Edits to a minibinder against a bacterial DUF1801 domain-containing protein

The target is a DUF1801 domain-containing protein from bacteria.

Target sequence: MAYEQKTKVEELGVREYILGLEPERRRDDALKILEIYEQECPWPAKLWSGGMIGFGEYHYTYKTGHSGNAMRVGFAPRKPKFSIYTWLEEDERADLLARFGKHSTGVGCIYINKLADIDQEVLREMIRAAIRGMEKHYPEEK

Starting binder: MEKLKKLLLKVFKKLLKEYGITEEEAKEIIDFRYDDYTIAMGLSEEEAIEEVKKNKKKIRKELKEYLEDR

In silico complex, binder last:
């Protein structure tokens, strides 16, 4: 029997969610990161489960029959760090991260402590690169 | 409870203890790793379990860097 994973998209306002964050520095940084994503993404921000702020959506179905939906790019204002969800092609990843500023990495994500630690123009490059990569692997349908 | 969360806890247990992470903070760390796999990457629990098993050493290093830089 096919397994279908359901990831809920929350219809609450993303800005309403961010305005509830503490402390003020996290809230302020989250608002600025949101603005950066909004300027680079052709989709509106949506609040996903787990406090993820996502842009775009794609549907996947694996060979096993497992299916679900996921965001194309996004971020989460986690404690103590922000998670940045940019799925970068291997040939671009090393160069972008070398120029990004202070960060650490996790599976499928990049962690930053605060916006002041990184180069915002490199963040914009990373978002654009991730959008291109996602479109290559999951073309948007019309 | 969840197989993936139990696996992540097992993989991370020594580091979490070493850095004095409370059970509440550990749950938060485990929960966001779970969400990273299942929501951000869109993996099934079974696929995420395989990813964790394949990359135990790497993800421990990532957690260590995360904890040292917090």
């Amino acid at each position: 029997m096919a397994y279908e994973q359901k990831t809920k998209v929350e219809e609450l306002g993303v800005r309403e969610y961010i305005l509830g964050l503490e402390p003020e520095r996290r809230r302020d940084d989250a608002l600025k990161i949101l603005e950066i994503y909004e300027q680079e993404c052709p989709w509106p921000a949506k609040l996903w489960s787990g406090g993820m702020i996502g842009f775009g959506e794609y549907h996947y179905t694996y060979k096993t029959g497992h299916s679900g939906n996921a965001m194309r790019v996004g971020f989460a204002p986690r404690k103590p760090k922000f998670s940045i969800y940019t799925w970068l092609e291997e040939d671009e990843r090393a160069d972008l991260l070398a120029r990004f500023g202070k960060h650490s990495t996790g599976v499928g994500c990049i962690y930053i402590n605060k916006l002041a630690d990184i180069d915002q123009e490199v963040l914009r490059e990373m978002i654009r690169a991730a959008i291109r990569g996602m479109e290559k692997h999951y073309p948007e349908e019309k | 409870m969840e197989k993936l969360k139990k696996l992540l806890l097992k993989v991370f247990k020594k580091l979490l203890k070493e850095y004095g992470i409370t059970e509440e903070e550990a749950k938060e760390i485990i929960d966001f790793r779970y969400d990273d796999y299942t929501i951000a990457m869109g993996l099934s629990e079974e696929e995420a379990i395989e990813e964790v098993k394949k990359n135990k050493k790497k993800i421990r290093k990532e957690l260590k860097e995360y904890l040292e830089d917090r």

All structures and binding changes here are computational predictions, unconfirmed by measurement.

The first candidate is Y66P. Binder Tyr66, in helix 3, rests against target Lys81 and Tyr111. Should the binder carry Y66P, its affinity is predicted to fall. No reliable bound arrangement emerges. Proline removes the aromatic ring and tends to disrupt a helix, and either could be responsible. The starting binder remains the working design.

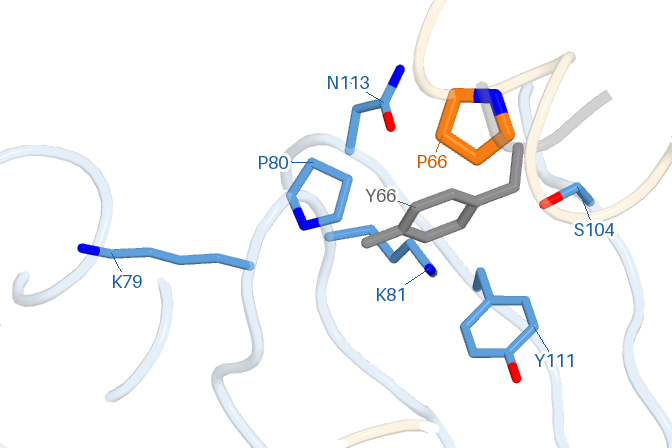
Y66P near target Pro80, Lys81 and Tyr111, with the old side chain gray, the new one orange and target residues blue. Only one of the repeated predictions is pictured each time, with dashes for its possible hydrogen bonds; only those that persist from model to model count as bonds in the text.

Y37M replaces a tyrosine in binder helix 2 that lies against target Val107. The modelled complex is likely far tighter than with the working design. Methionine keeps the Val107 contact, and its flexible, nonpolar chain may fit there better than a rigid ring. Binder Arg33 now touches and hydrogen-bonds to target Tyr111, while the binder's Gly42 backbone trades its hydrogen bond with target Tyr62 for one with His66. Side-chain contacts with target Tyr62 and Pro80 are lost. Y37M is carried forward.

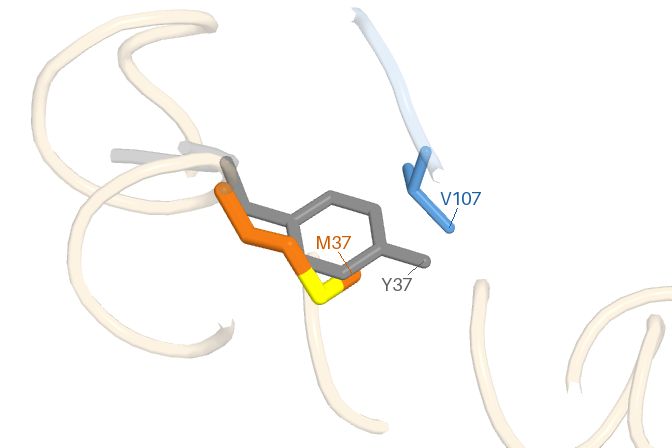
Y37M beside target Val107.

R33W changes the binder arginine that now touches and hydrogen-bonds to target Tyr111. On a quick pass, R33W seems to hurt predicted binding badly. The binder cannot be placed with confidence. A bulky indole probably cannot reproduce the reach and bonding geometry of arginine, and Arg33 stays.

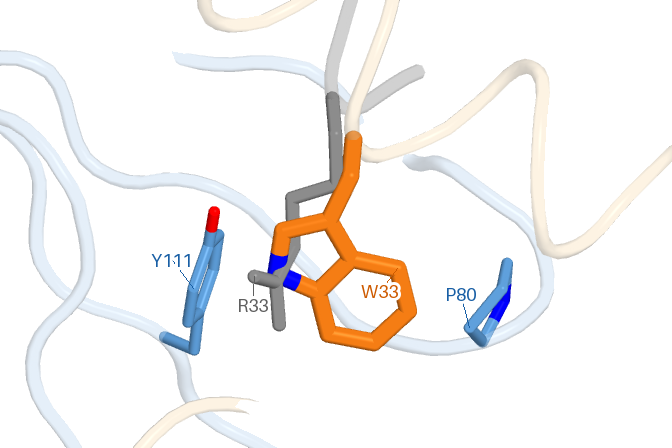
R33W with target Pro80 and Tyr111.

E28P alters a glutamate in binder helix 2 that only grazes target Lys79. For this variant, we'd expect binding to be much weaker than the working design's. There is no dependable complex to inspect. With so little direct contact at stake, the likelier cause is proline distorting the helix that presents much of the binding face. The edit is dropped.

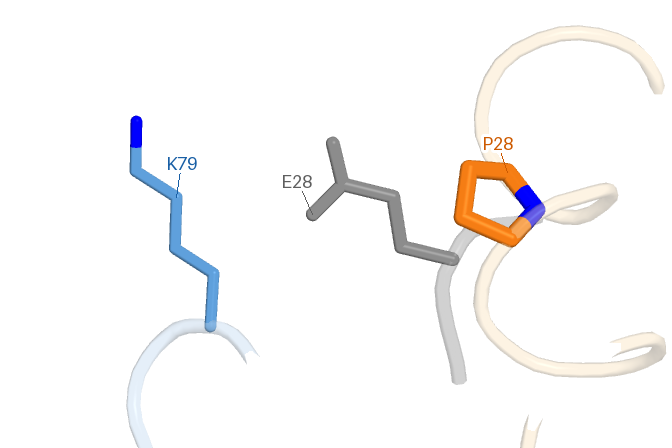
E28P near target Lys79.

L43E changes a binder loop leucine that leans on target Tyr62. Should the binder carry L43E, its computed affinity will fall steeply. Its position on the target becomes uncertain, perhaps because a charged carboxylate is a poor substitute for leucine's nonpolar surface against an aromatic ring. Leu43 stays.

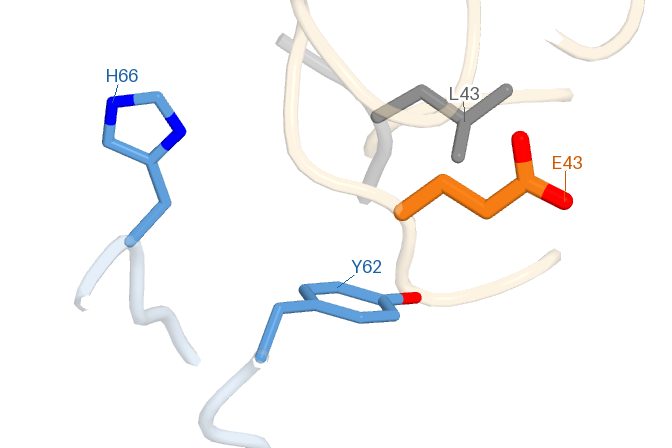
L43E with target Tyr62 and His66.

L43I swaps the same leucine, against target Tyr62, for its isomer. The predicted complex is likely far looser than with the working design. Ile43 hydrogen-bonds to Tyr62 through the backbone, and the binder shifts. New contacts form, including one from binder Asp36 to target Ser83, but binder Thr38, Ile39 and Ala40 lose target Gln5, Ser49 and Met52, respectively. Branching next to the backbone may reshape the loop, so hydrophobicity alone seems insufficient. The edit is set aside.

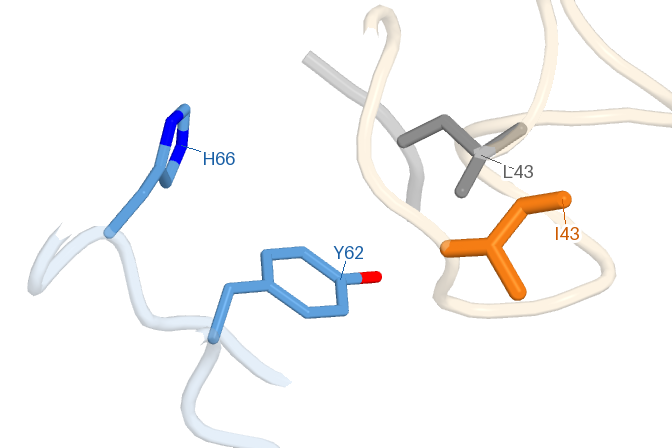
L43I with target Tyr62 and His66.

L43V puts a smaller side chain in place of that leucine on target Tyr62. At a glance, L43V seems to hurt modelled binding. Valine only brushes target Tyr62 and His66. Despite new hydrogen bonds elsewhere, the contacts with target Gln5, Ser49 and Met52 disappear again. The substitutions together suggest that leucine's reach and shape suit this loop, and it is retained.

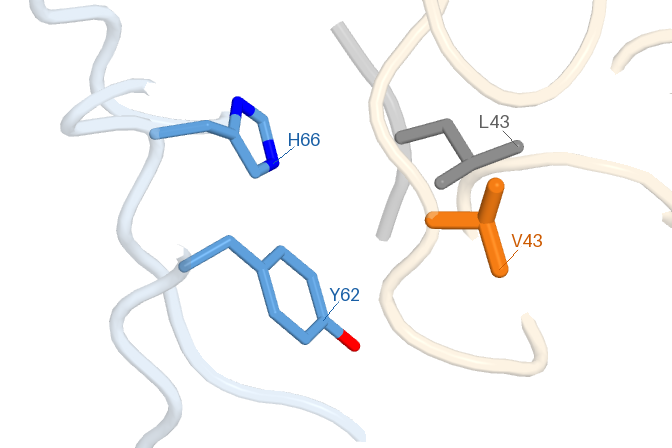
L43V with target Tyr62 and His66.

I39Q edits an isoleucine in binder helix 2 that nestles among target Thr7, Ser49 and Met52. We'd expect this variant to bind far more weakly than the working design. Glutamine reaches the same residues, but binder Ala40 loses target Met52, and binder Glu47 loses target Thr64 and His66. Burying a polar amide here probably costs more than it returns, even with the same neighbors. Ile39 stays.

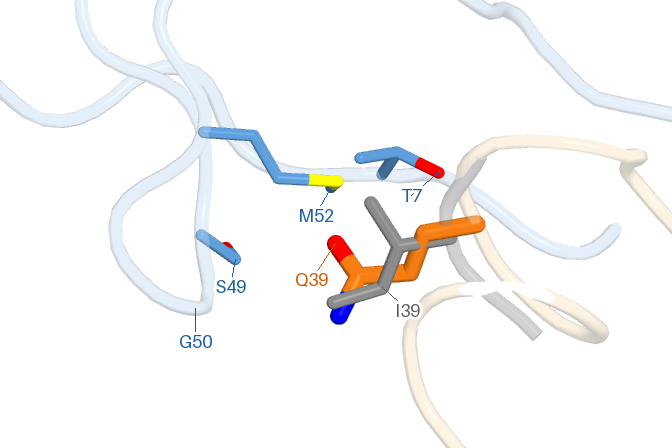
I39Q among target Thr7, Ser49, Gly50 and Met52.

R33D reverses the charge of the binder arginine that lies along and hydrogen-bonds to target Tyr111. Should the binder carry R33D, its affinity is expected to drop. Aspartate hardly reaches Tyr111. Binder Phe32 also loses that tyrosine, and contacts with target Lys81 and Lys102 thin out, although binder Glu47 gains target Tyr62. As with tryptophan, the loss of a long, flexible hydrogen-bond donor is a plausible cause. The edit is not kept.

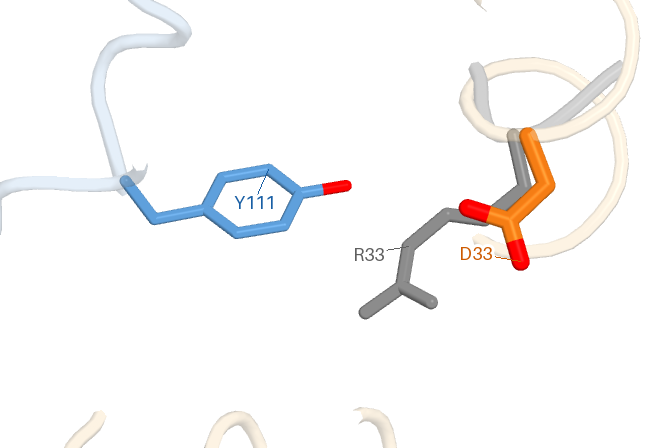
R33D beside target Tyr111.

F32E replaces a phenylalanine in binder helix 2 that sits against target Arg78 and Tyr111. The computed complex is likely tighter than with the working design. Glutamate keeps both contacts, and binder Asp35 regains a salt bridge to Arg78 seen in the starting design, while contacts with target Gln5 and His66 lapse. Added negative charge probably complements the arginine. F32E joins Y37M in the working design.

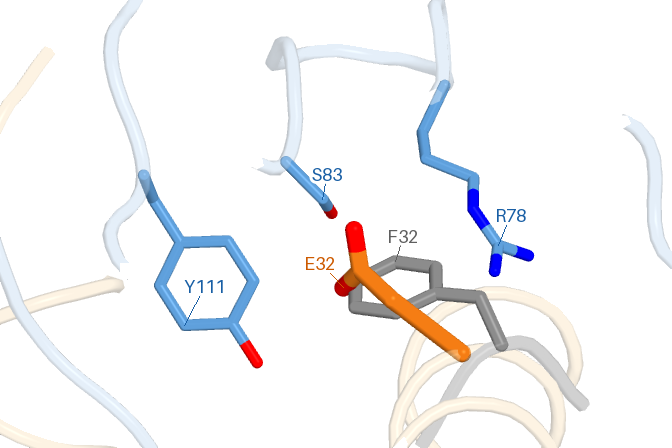
F32E with target Arg78, Ser83 and Tyr111.

Y66D changes the binder tyrosine that contacts target Lys81 and Tyr111 and now also makes a backbone hydrogen bond to Lys81. A quick pass suggests that it hurts predicted binding severely. Aspartate forms a salt bridge with Lys81 and touches target Pro80, but leaves Tyr111. The binder shifts, separating its Asp35 from target Arg78 and its Ile39 from target Ser49. The new charge pair apparently cannot replace the ring's packing. Tyr66 stays.

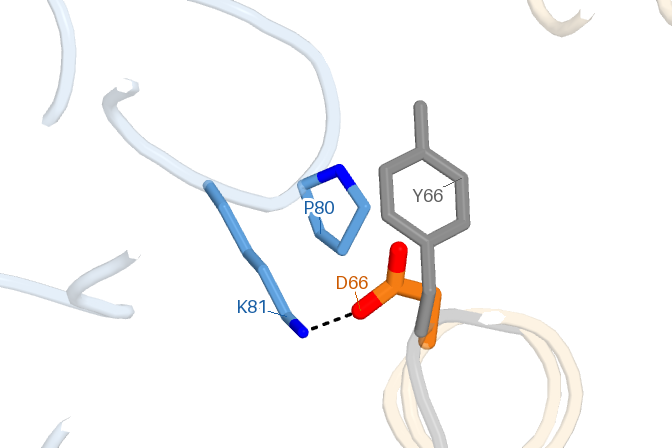
Y66D near target Pro80 and Lys81, with the old binder laid onto the new pose.

E65L alters a glutamate in binder helix 3 that just skims target Ser104. For this variant, we'd expect binding on par with the working design's. Leucine is equally marginal against Ser104, so its nonpolar surface probably finds little to cover. The salt bridge from binder Asp35 to target Arg78 and hydrogen bonds to target His66 drop out without evident cost. The working design is unchanged.

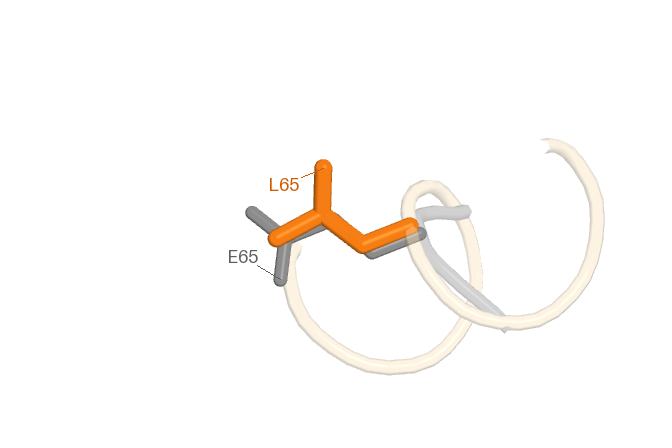
E65L, with no target residue close enough to be drawn.

I59M replaces an isoleucine in binder helix 3 that touches target Val107. Should the binder carry I59M, its predicted affinity will hold steady. Methionine makes the same contact and the rest of the interface is undisturbed, suggesting that either nonpolar shape serves. The working design keeps Ile59.

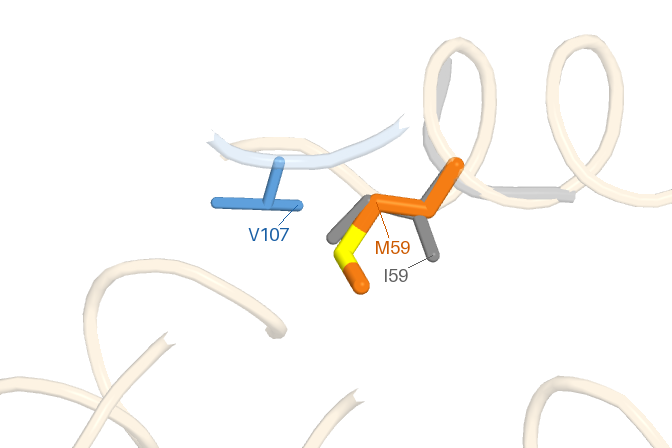
I59M beside target Val107.

D35H changes the binder's Asp35, which forms a salt bridge with target Arg78. The modelled complex is likely much looser than with the working design, and no trustworthy placement emerges. Losing negative charge near the arginine may contribute. However, the same bridge vanishes harmlessly with E65L, so the bulk of the histidine ring may matter too. Asp35 stays.

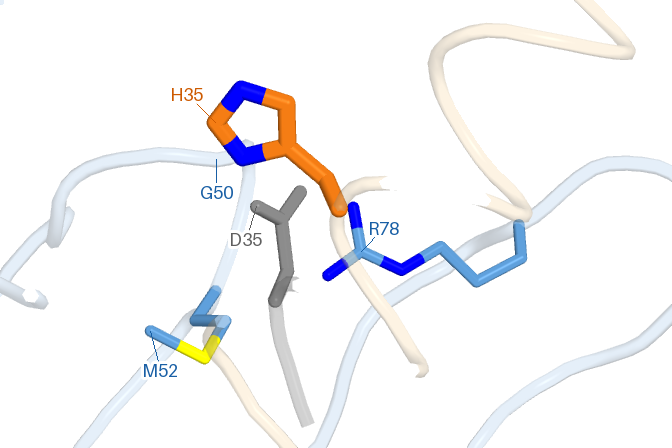
D35H with target Gly50, Met52 and Arg78.

D69W edits the binder's C-terminal loop, where Asp69 forms a salt bridge with target Lys81, makes backbone hydrogen bonds to Lys81 and Asn113, and touches Lys102. On first inspection, it seems to hurt computed binding. Tryptophan spreads over target Lys102, His103, Ser104, Ile112 and Asn113, but gives up the salt bridge and the backbone bond to Asn113. Binder contacts with target Arg78 and Tyr111 also suffer. Broader coverage apparently does not repay the lost polar interactions, and the edit is dropped.

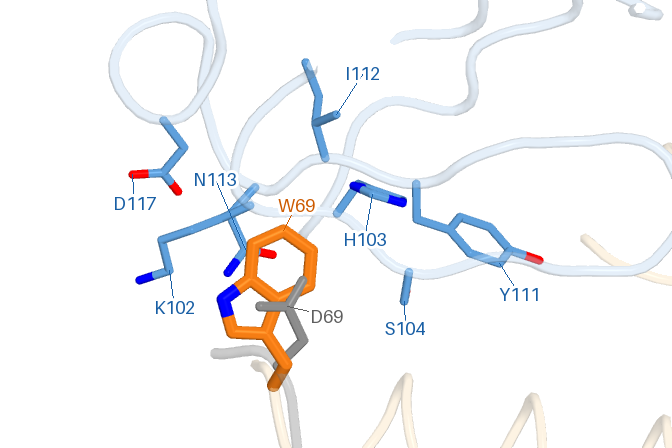
D69W with target Lys102, His103, Ser104, Ile112 and Asn113.

E46F replaces a glutamate in binder helix 3 that has no lasting contact with the target. We'd expect this variant to bind about as well as the working design. Phenylalanine finds no stable partner either, which probably explains the indifference. Binder Ser44 gains target His66, while binder Glu32 and Asp35 lose target Tyr111 and Arg78, respectively. Glu46 is retained.

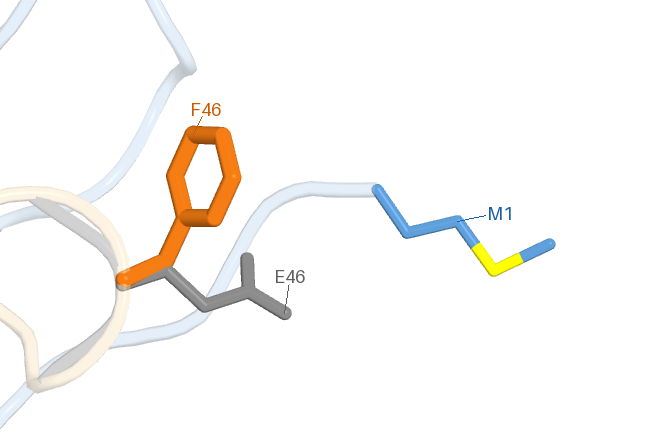
E46F with target Met1.

Y66E puts glutamate in place of the binder tyrosine lying against target Lys81 and Tyr111. Should the binder carry Y66E, its affinity is predicted to fall sharply. Like aspartate, glutamate pairs with Lys81 and touches target Pro80 while losing Tyr111. The binder shifts again, this time bringing its Arg33 close to the like-charged target Lys81. Extra length does not rescue an acid here, which supports the idea that the ring helps seat the binder. Tyr66 stays.

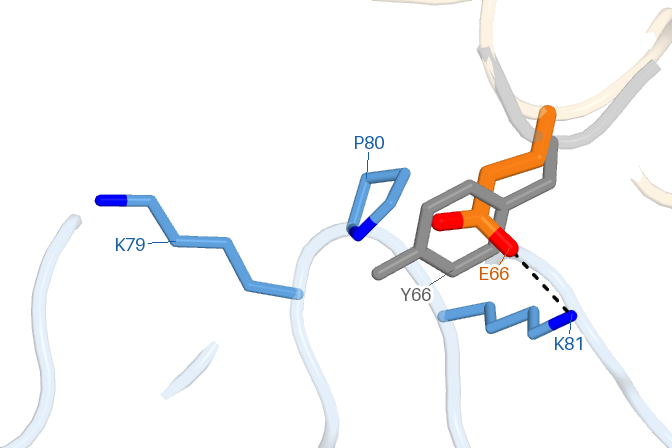
Y66E near target Lys79, Pro80 and Lys81, with the old binder laid onto the new pose.

D69E lengthens the binder aspartate that engages target Lys81, Lys102 and Asn113. The predicted complex is likely far looser than with the working design. Glutamate keeps the backbone bond to Lys81 and the Lys102 contact, but loses the salt bridge and the bond to Asn113. Binder Glu32 and Asp36 also lose their contacts with target Tyr111, and binder Asp35 its bridge to target Arg78. Placement of the charge seems to matter, beyond its mere presence. Asp69 stays.

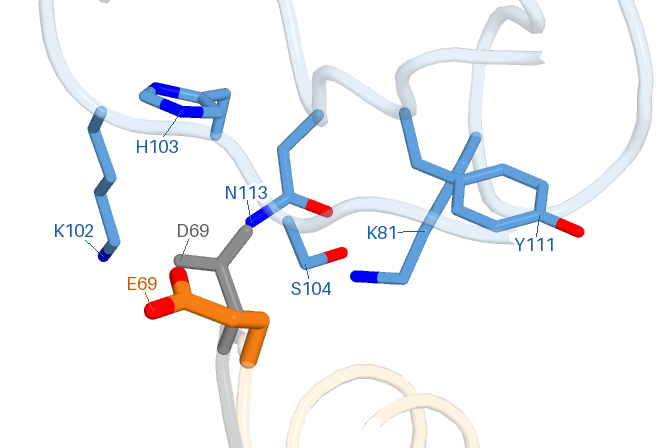
D69E with target Lys81, Lys102, Tyr111 and Asn113.

L63F changes a leucine in binder helix 3 that makes no consistent target contact. A quick pass suggests that it helps predicted binding. Phenylalanine has no persistent target partner either, though binder Glu62 gains a hydrogen bond to target Thr105 and binder Glu32 loses target Tyr111. The contacts do not clearly explain the gain; the larger ring may improve packing within the binder. L63F is carried forward.

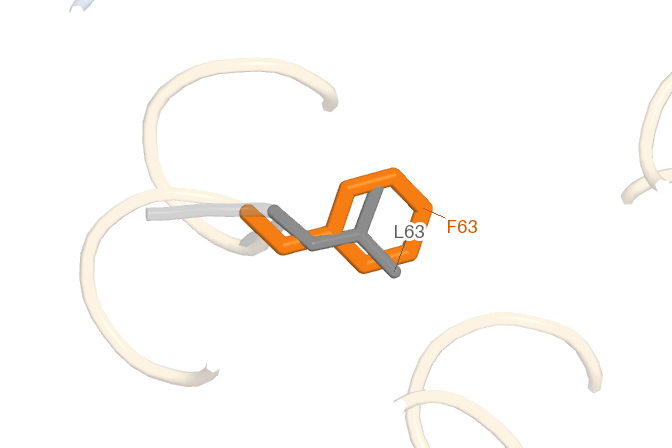
L63F, with no target residue near enough to be shown.

The best design overall combines F32E, Y37M and L63F. It is predicted to bind far better than the starting binder, and its interface is modelled with confidence.

Final binder: MEKLKKLLLKVFKKLLKEYGITEEEAKEIIDERYDDMTIAMGLSEEEAIEEVKKNKKKIRKEFKEYLEDR

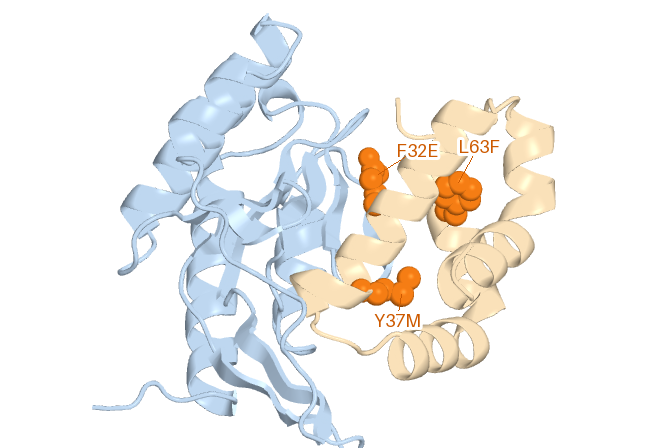
The whole final complex, with the target pale blue, the binder pale orange and the side chains changed by F32E, Y37M and L63F as orange spheres.

The predictions favor a binder whose helix 2 presents acidic side chains to target Arg78: Glu32 lies against it, and Asp35 and Asp36 form salt bridges. Binder Asp36 also hydrogen-bonds to target Tyr85 and Tyr111. Target Tyr111 is best served by a long arginine at binder position 33 and a tyrosine ring at 66. At binder position 69, a short aspartate is preferred for engaging target Lys81 and Asn113.

The favored nonpolar contacts place binder Ile39 and Ala40 against target Met52, and binder Met37, Met41 and Ile59 around target Val107, with binder Glu62 bonding to nearby target Thr105. Methionine is much preferred to tyrosine at binder position 37 and does about as well as isoleucine at 59. Leucine at 43 and phenylalanine at 63 are also favored, possibly for how they shape the binder.

The predictions argue against proline at helical binder positions 28 and 66, glutamine at 39, histidine at 35, and acidic or beta-branched residues at 43. They also disfavor tryptophan or aspartate at 33, a larger side chain at 69, and trading the ring at 66 for a salt bridge. Hydrophobic replacements at the peripheral positions 46 and 65 bring no expected gain.